# Design review: an antibody Fv against a DUF4829 protein

Target, a DUF4829 domain-containing protein from Bacillaceae: MKRYISATLVIFFLLPMTANAASPVQLLQGKCPTPNLSEVNSKQGLPSKANTLLSGLMATKQDTKTWQIVSISPLKKTSHYYKPALKTCKKKVADHTYIIDVLVTKNSAQLPVRMHLFATKVDKDWKIWGLTSY

Starting Fv: VH: QVQLVQSGAEVKKPGASVKVSCKASGYTPTNYAINWMRQAPGQGLEWMGWILIINGHTTYADKFQGRVTFTLDTSISTAYMELSRLRSDDTAVYYCARQRFSPSSGDKLDIWGQGTLVTVSS VL: DVVMTQSPLSLPVTLGQPASISCRSSQSLLNRLGHNPFHWYLQKPGQSPQLLIYEGSKRFSGVPDRFSGSGSGTDFTLKISRVEAEDVGVYYCMQTTGGLITFGQGTKLEIK

Predicted complex (target, then binder):
Amino acid sequence: MKRYISATLVIFFLLPMTANAASPVQLLQGKCPTPNLSEVNSKQGLPSKANTLLSGLMATKQDTKTWQIVSISPLKKTSHYYKPALKTCKKKVADHTYIIDVLVTKNSAQLPVRMHLFATKVDKDWKIWGLTSY
Amino acid sequence: QVQLVQSGAEVKKPGASVKVSCKASGYTPTNYAINWMRQAPGQGLEWMGWILIINGHTTYADKFQGRVTFTLDTSISTAYMELSRLRSDDTAVYYCARQRFSPSSGDKLDIWGQGTLVTVSS
Amino acid sequence: DVVMTQSPLSLPVTLGQPASISCRSSQSLLNRLGHNPFHWYLQKPGQSPQLLIYEGSKRFSGVPDRFSGSGSGTDFTLKISRVEAEDVGVYYCMQTTGGLITFGQGTKLEIK
């Protein structure tokens, strides 16, 4: 049995396939928020908070040419990002999450890429708790 | 039923400017962009750029950078495209179209205006 | 820049027969969600373009089921199972990666 060659080929083929997998939601503060259950259905203040976080985050990324927030909306159960949010921070957080869609132009890429921020209101303050990689 | 209604045909001389309006009936939510395209007689569609409704940010195709300006008047649900220093090869039908941004969809142009013919001749 | 190349550019078809139009992107359009921001439009004579197929294969509201879209990544196909007189016009493929939109050159479908 040529276990050395077979193991090497399996590892090599698996690495390219994982590179194409959908990005998980990364926790920004290491913990999930506790959403305010009496929250008013309003995104007031969220655009400003998101711009502040993105400005700081993107200043540390040399490959980023431009970025723009293109949408802010409640995270719906029909969204492809609902299950990742559910897996990361459970139903209570996922059901009280707004998703922020960010268009990022990179110096190294011809096509813009998407980045997503996940936010929940806690005690009248917005907590941007999650991020997908682009 | 959302419709995009554009201003009427324009005839301009070379060197002038033209401003085309695009009014949304039935209000467009903030998660949309208004795109502008043109189509010269007998030619294909050419993208000119877009303006985000959420914050008014514009992106212009390189060919039009420095000659085109997109603006919004959200109080009357109207987008504008102004093209300056007109040339005879700017003769085209100009279209606005609505683009929905969604984390789970392909950003399609679902609703188009009827088109505005701009003729540039001496 | 992404280049969208349609084939054929001219498509004469006998009424009632099938038709097929191809579009190739110079780079993959497949996003990390497994979706393609790629769409098909029909511009009938004297009209503005109208959406037929979005995200490669989804029929837009009111589009007859004789229209179908397939493909992913770089190669996309629009099929009409039985061409009708109302299908005459120019078909465009389009990619929408946000901030950059590119059209194919168009395919003129006409009844011969």

The target site centers on strand residues Gln68 to Ser73, Leu103 and Arg114. Around them lie helical Tyr81 and loop residues Lys43, His80, Leu111 and Pro112. The heavy chain covers the strands, with its Trp50 on target Leu103 and its Leu52 and Phe101 on target Val70. The light chain meets target His80, Tyr81, Leu111 and Pro112.

All structures and outcomes here come from computation, not measurement. Numbering is sequential along each chain, and the parent is the best design so far.

## 1. Heavy His57, Pro103 and Ser104

This candidate mutates heavy His57 to Phe, Pro103 to Ala and Ser104 to Asn. In CDR-H2, the histidine hydrogen-bonds to target Gln68. In CDR-H3, the proline rests against target Tyr81, Ile99 and His116, and the serine grazes target Ser79 and His80.

The bottom line is poorer predicted binding, so the parent stays. No reliable pose emerges, but losing the histidine's hydrogen bond may contribute.

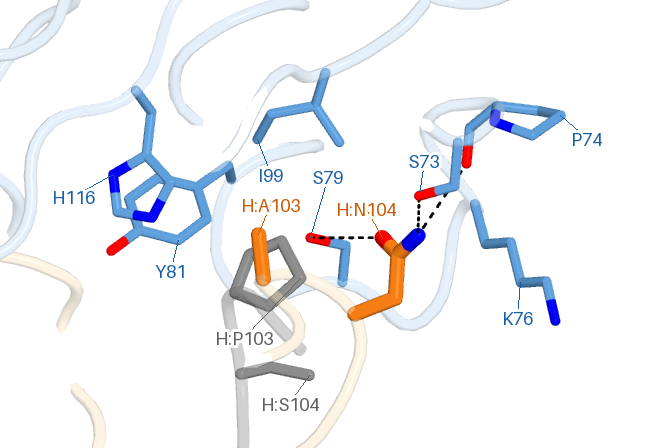
Heavy Pro103 to Ala and Ser104 to Asn near target Ser79 and Tyr81, with old side chains gray, new ones orange and target residues blue. The close-ups each come from a single predicted structure, whose polar contacts are dashed; a bond that most other predictions lack is treated as absent in the text.

## 2. Heavy Thr30 and light Leu33

The mutations are heavy Thr30 to Tyr (CDR-H1) and light Leu33 to Trp (CDR-L1). The threonine hydrogen-bonds to target Lys43, and the leucine lies against target His80 and Tyr81.

The pair probably loosens modelled binding and is dropped. The pose is uncertain; either large ring could crowd an existing contact.

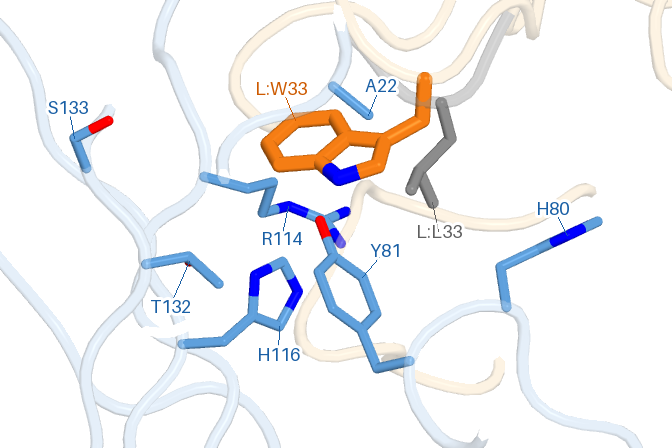
Light Leu33 to Trp, overlaid on the parent's pose near target His80 and Tyr81.

## 3. Heavy Ser102 and Pro103, light His35

Heavy Ser102 to Asn and Pro103 to Ala join light His35 to Phe (CDR-L1). The serine skims target Asp101 and Arg114, the proline contacts target Tyr81, Ile99 and His116, and the histidine hydrogen-bonds to target His80.

These mutations are expected to strengthen the complex, and all carry forward. Light Phe35 lies against target His80, suggesting that ring packing suffices without the hydrogen bond. Heavy Ala103 retains target Tyr81, heavy Asn102 makes no lasting contact, and heavy Phe101 gains target Ser71. The individual contributions cannot be separated.

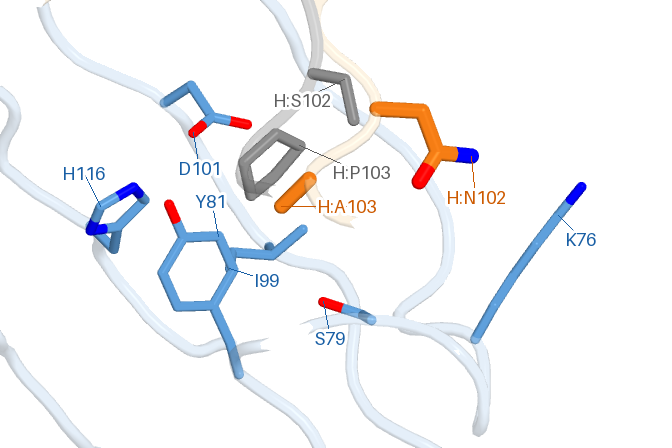
Heavy Ser102 to Asn and Pro103 to Ala near target Tyr81 and Asp101.

## 4. Heavy Thr30 and Asn55

This candidate changes heavy Thr30 to Ile and Asn55 to Leu (CDR-H2). The threonine bonds to target Lys43, while the asparagine brushes target Gln68 and Ile69.

The verdict is much poorer predicted binding, and the parent stands. No dependable pose is found. Both mutations remove hydrogen-bonding groups, plausibly from places that favor them.

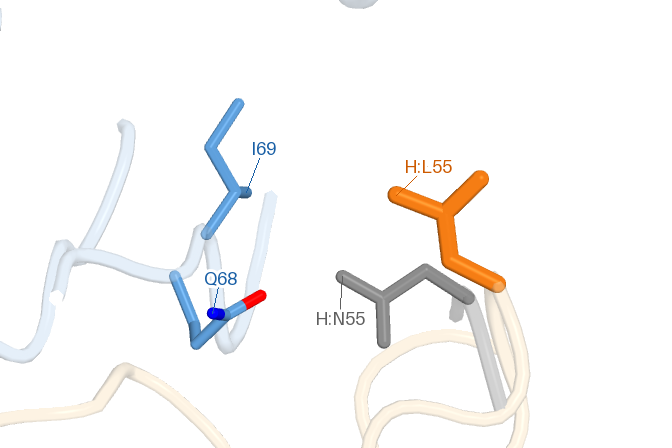
Heavy Asn55 to Leu, overlaid on the parent's pose near target Gln68 and Ile69.

## 5. Heavy Asn102 and light Gly99

Heavy Asn102 to Met accompanies light Gly99 to Gln (CDR-L3). The asparagine has no stable partner, and the glycine just reaches target Arg114.

The candidate is modelled as binding far less tightly and is set aside. Its placement is unresolved, and the sparse original contacts do not explain the loss.

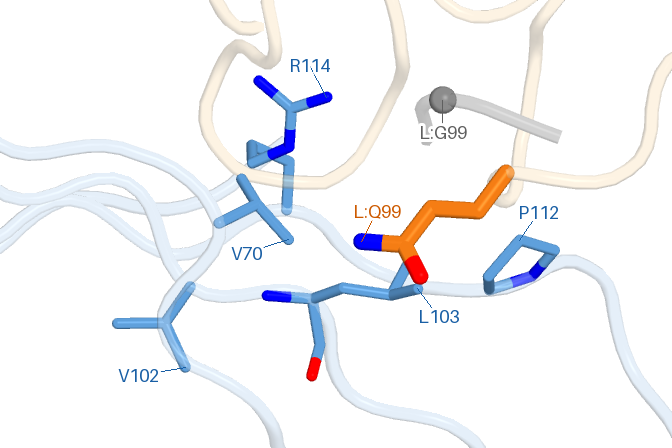
Light Gly99 to Gln, overlaid on the parent's pose near target Leu103 and Arg114.

## 6. Heavy Ala103 and Asp107

Both mutations fall in CDR-H3: heavy Ala103 to Ser and Asp107 to Tyr. The alanine touches target Tyr81, and the aspartate forms a salt bridge with target Arg114.

The pair is expected to weaken the complex greatly and is not kept. There is no trustworthy pose, but tyrosine lacks the charge for that salt bridge, a likely cost.

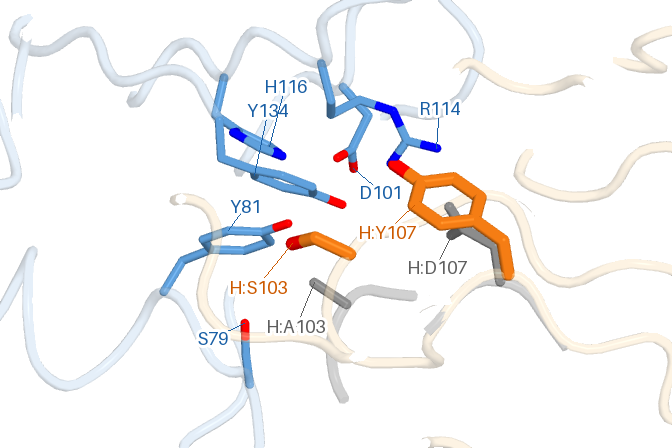
Heavy Ala103 to Ser and Asp107 to Tyr, overlaid on the parent's pose near target Tyr81 and Arg114.

## 7. Heavy Phe101 and Asn102

Here the mutations are heavy Phe101 to Gln and Asn102 to Glu. The phenylalanine covers target Val70 and Ser71; the asparagine has no regular contact.

The upshot is far poorer computed binding, so the parent remains. With the pose unsettled, one can only infer that removing the ring costs hydrophobic packing, or that target Asp101 repels the glutamate.

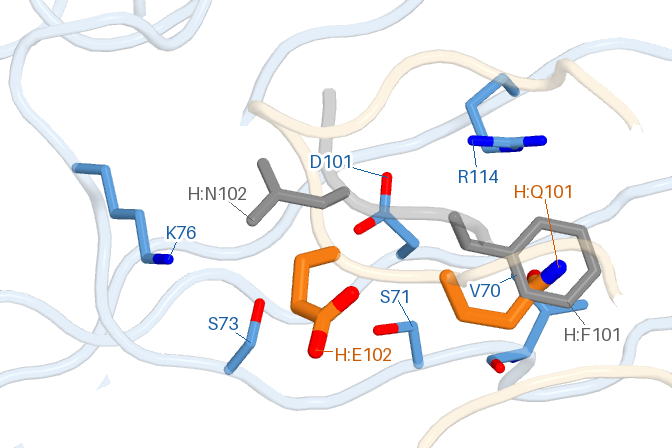
Heavy Phe101 to Gln and Asn102 to Glu, overlaid on the parent's pose near target Val70 and Asp101.

## 8. Heavy His57 and Asp107

Heavy His57 to Leu and Asp107 to Phe replace the partners of target Gln68 and Arg114, respectively.

Modelling suggests a much looser hold, and neither mutation is retained. No credible pose results. Nonpolar side chains can supply neither the hydrogen bond nor the salt bridge, which may explain the decline.

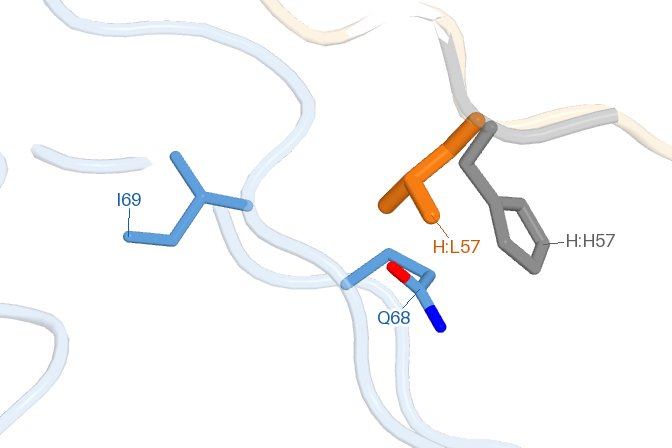
Heavy His57 to Leu, overlaid on the parent's pose near target Gln68 and Ile69.

## 9. Heavy Asp107 and light Leu100

This candidate combines heavy Asp107 to Glu with light Leu100 to His (CDR-L3). The aspartate pairs with target Arg114, and the leucine sits on target Pro112.

A far weaker complex is expected, leaving the parent in place. The geometry is uncertain. Glutamate keeps the charge but may be too long, or histidine may suit the nonpolar proline poorly.

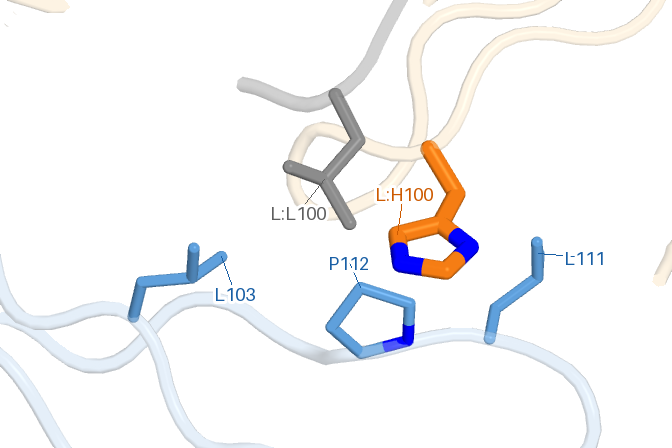
Light Leu100 to His near target Leu103, Leu111 and Pro112.

## 10. Heavy Asn31 and light Gly99

Heavy Asn31 to Ser (CDR-H1) comes with light Gly99 to Leu. In this parent, the asparagine only skims target Ser71 to Ser73, as the glycine does target Arg114.

The bottom line is improved predicted binding, making this the parent. Heavy Ser31 fits against target Ser71 and hydrogen-bonds to the target Ile72 backbone, while light Leu99 contacts target Leu103 and Arg114. The closer fit may outweigh two other shifts: light Gln27 loses its packing against target Leu111, and heavy Asp107 now lies near the similarly charged target Asp101.

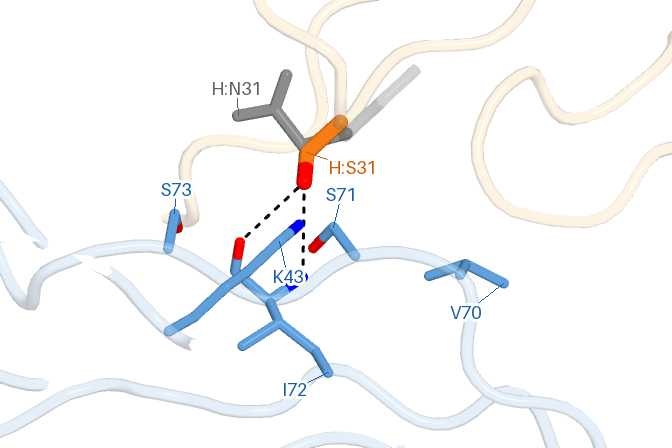
Heavy Asn31 to Ser near target Ser71, Ile72 and Ser73.

## 11. Light Gln27 and Arg32

In CDR-L1, the mutations are light Gln27 to Leu and Arg32 to Ile. The glutamine grazes target Leu111, and the arginine hydrogen-bonds to the target Ser133 backbone.

The pair is predicted to leave the binder much less tightly bound and is discarded. No clear pose emerges, though isoleucine's inability to donate a side-chain hydrogen bond may matter.

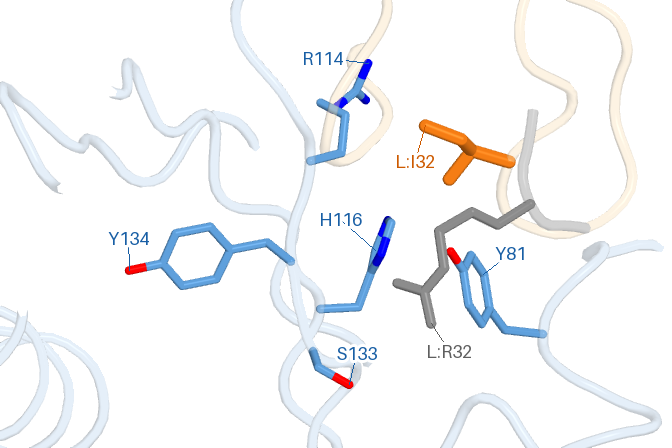
Light Arg32 to Ile, overlaid on the parent's pose near target Ser133 and Tyr134.

## 12. Heavy Thr30 and light Arg32

Heavy Thr30 to Asp and light Arg32 to Lys alter the hydrogen-bond partners of target Lys43 and the target Ser133 backbone, respectively.

A stronger complex is expected, and both mutations carry forward. Heavy Asp30 forms a salt bridge with target Lys43, and light Lys32 preserves the backbone bond, although heavy Ser31 loses its packing with target Ser71. The new charge pair is a plausible cause, but it is not tested alone.

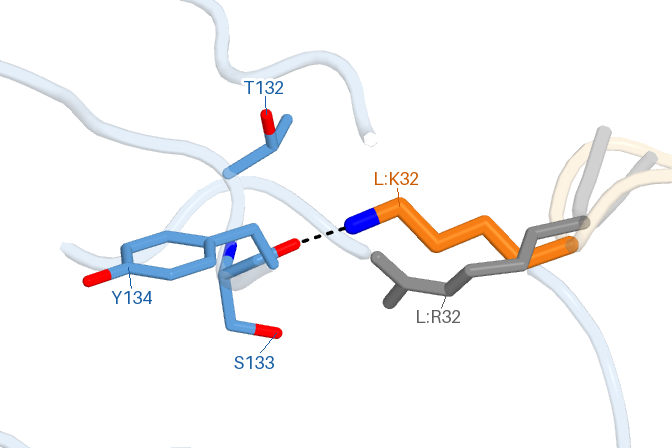
Light Arg32 to Lys near target Thr132, Ser133 and Tyr134.

## 13. Heavy Pro29 and light Asn31

This candidate mutates heavy Pro29 to Ser (CDR-H1) and light Asn31 to His (CDR-L1). Neither original residue consistently touches the target.

The verdict is better predicted binding, and the candidate becomes the parent. Light His31 hydrogen-bonds to target Tyr81, perhaps through its longer reach. Heavy Ser29 makes no stable contact but may relax its loop, since heavy Ser31 regains target Ser71.

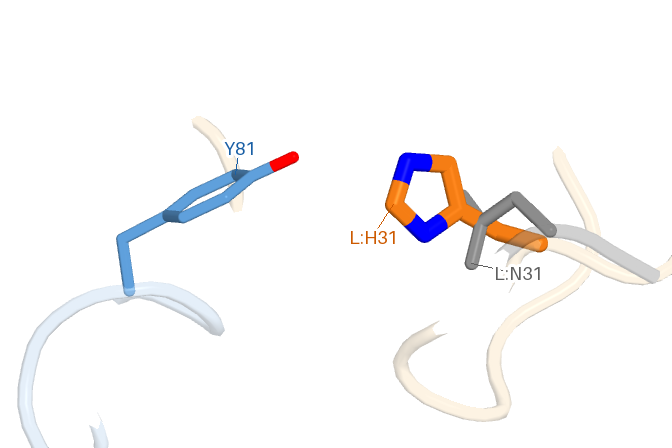
Light Asn31 to His beside target Tyr81.

## 14. Heavy Asn55 and Ala103, light Glu55

Heavy Asn55 to Ala and Ala103 to Asn join light Glu55 to Ser (CDR-L2). In this parent, heavy Asn55 hydrogen-bonds to the target Ile69 backbone. Heavy Ala103 touches target Tyr81, and both its backbone and light Glu55 hydrogen-bond to target His80.

The modelled binder holds far less tightly, so the parent stays. Heavy Asn103 keeps the alanine's contacts and adds a hydrogen bond to target His116, and the light Leu33 backbone gains one to target His80. However, heavy Ala55 and light Ser55 disengage, heavy Ile54 leaves target Ser71, and light His31 loses its bond to target Tyr81. These losses apparently outweigh the gains.

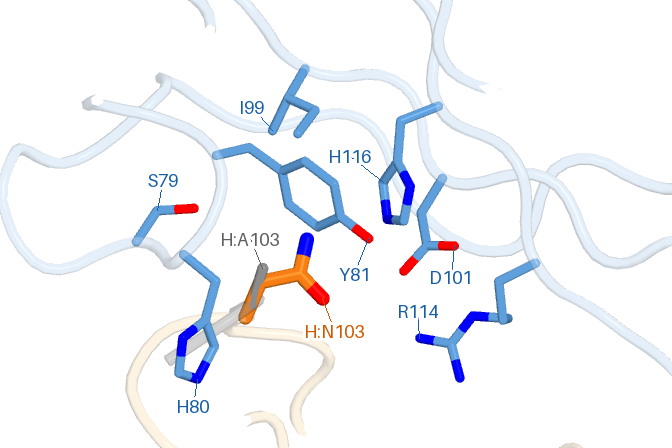
Heavy Ala103 to Asn near target His80, Tyr81 and His116.

## The resulting design

Candidate 13 is the best overall, combining the mutations of candidates 3, 10, 12 and 13. Its interface is confidently modelled, and its predicted binding is far better than the starting Fv's.

Final sequence: VH: QVQLVQSGAEVKKPGASVKVSCKASGYTSDSYAINWMRQAPGQGLEWMGWILIINGHTTYADKFQGRVTFTLDTSISTAYMELSRLRSDDTAVYYCARQRFNASSGDKLDIWGQGTLVTVSS VL: DVVMTQSPLSLPVTLGQPASISCRSSQSLLHKLGFNPFHWYLQKPGQSPQLLIYEGSKRFSGVPDRFSGSGSGTDFTLKISRVEAEDVGVYYCMQTTGLLITFGQGTKLEIK

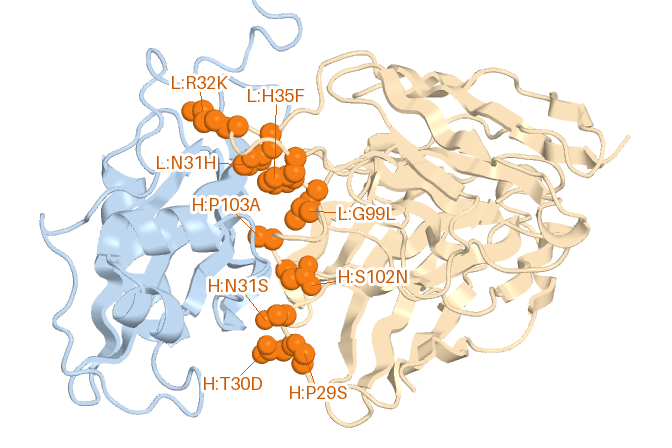
The final complex, with the target pale blue, the binder pale orange and side chains that differ from the start as orange spheres.

## What the predictions favor

Along the target strands, the predictions favor hydrophobic cover from heavy Trp50, Leu52, Ile54 and Phe101 and light Leu99. Light Val2, Thr97 and Leu100 extend it over target Leu111 and Pro112. Around target His80 and Tyr81, they favor packing from heavy Ala103 and light Leu33 and Phe35, with hydrogen bonds from light His31 and Glu55.

Aspartates at heavy 30 and 107 complement target Lys43 and Arg114. The target backbone suits polar partners: serine at heavy 31, asparagine at heavy 55 and a long, basic donor at light 32.

Because mutations were always combined, the cautions are inferences. The predictions disfavor hydrophobic replacements at heavy 30, 55 and 57 or light 32, polar ones at heavy 101 or light 100, and shortening light Glu55. They also argue against replacing heavy Asp107, even with glutamate.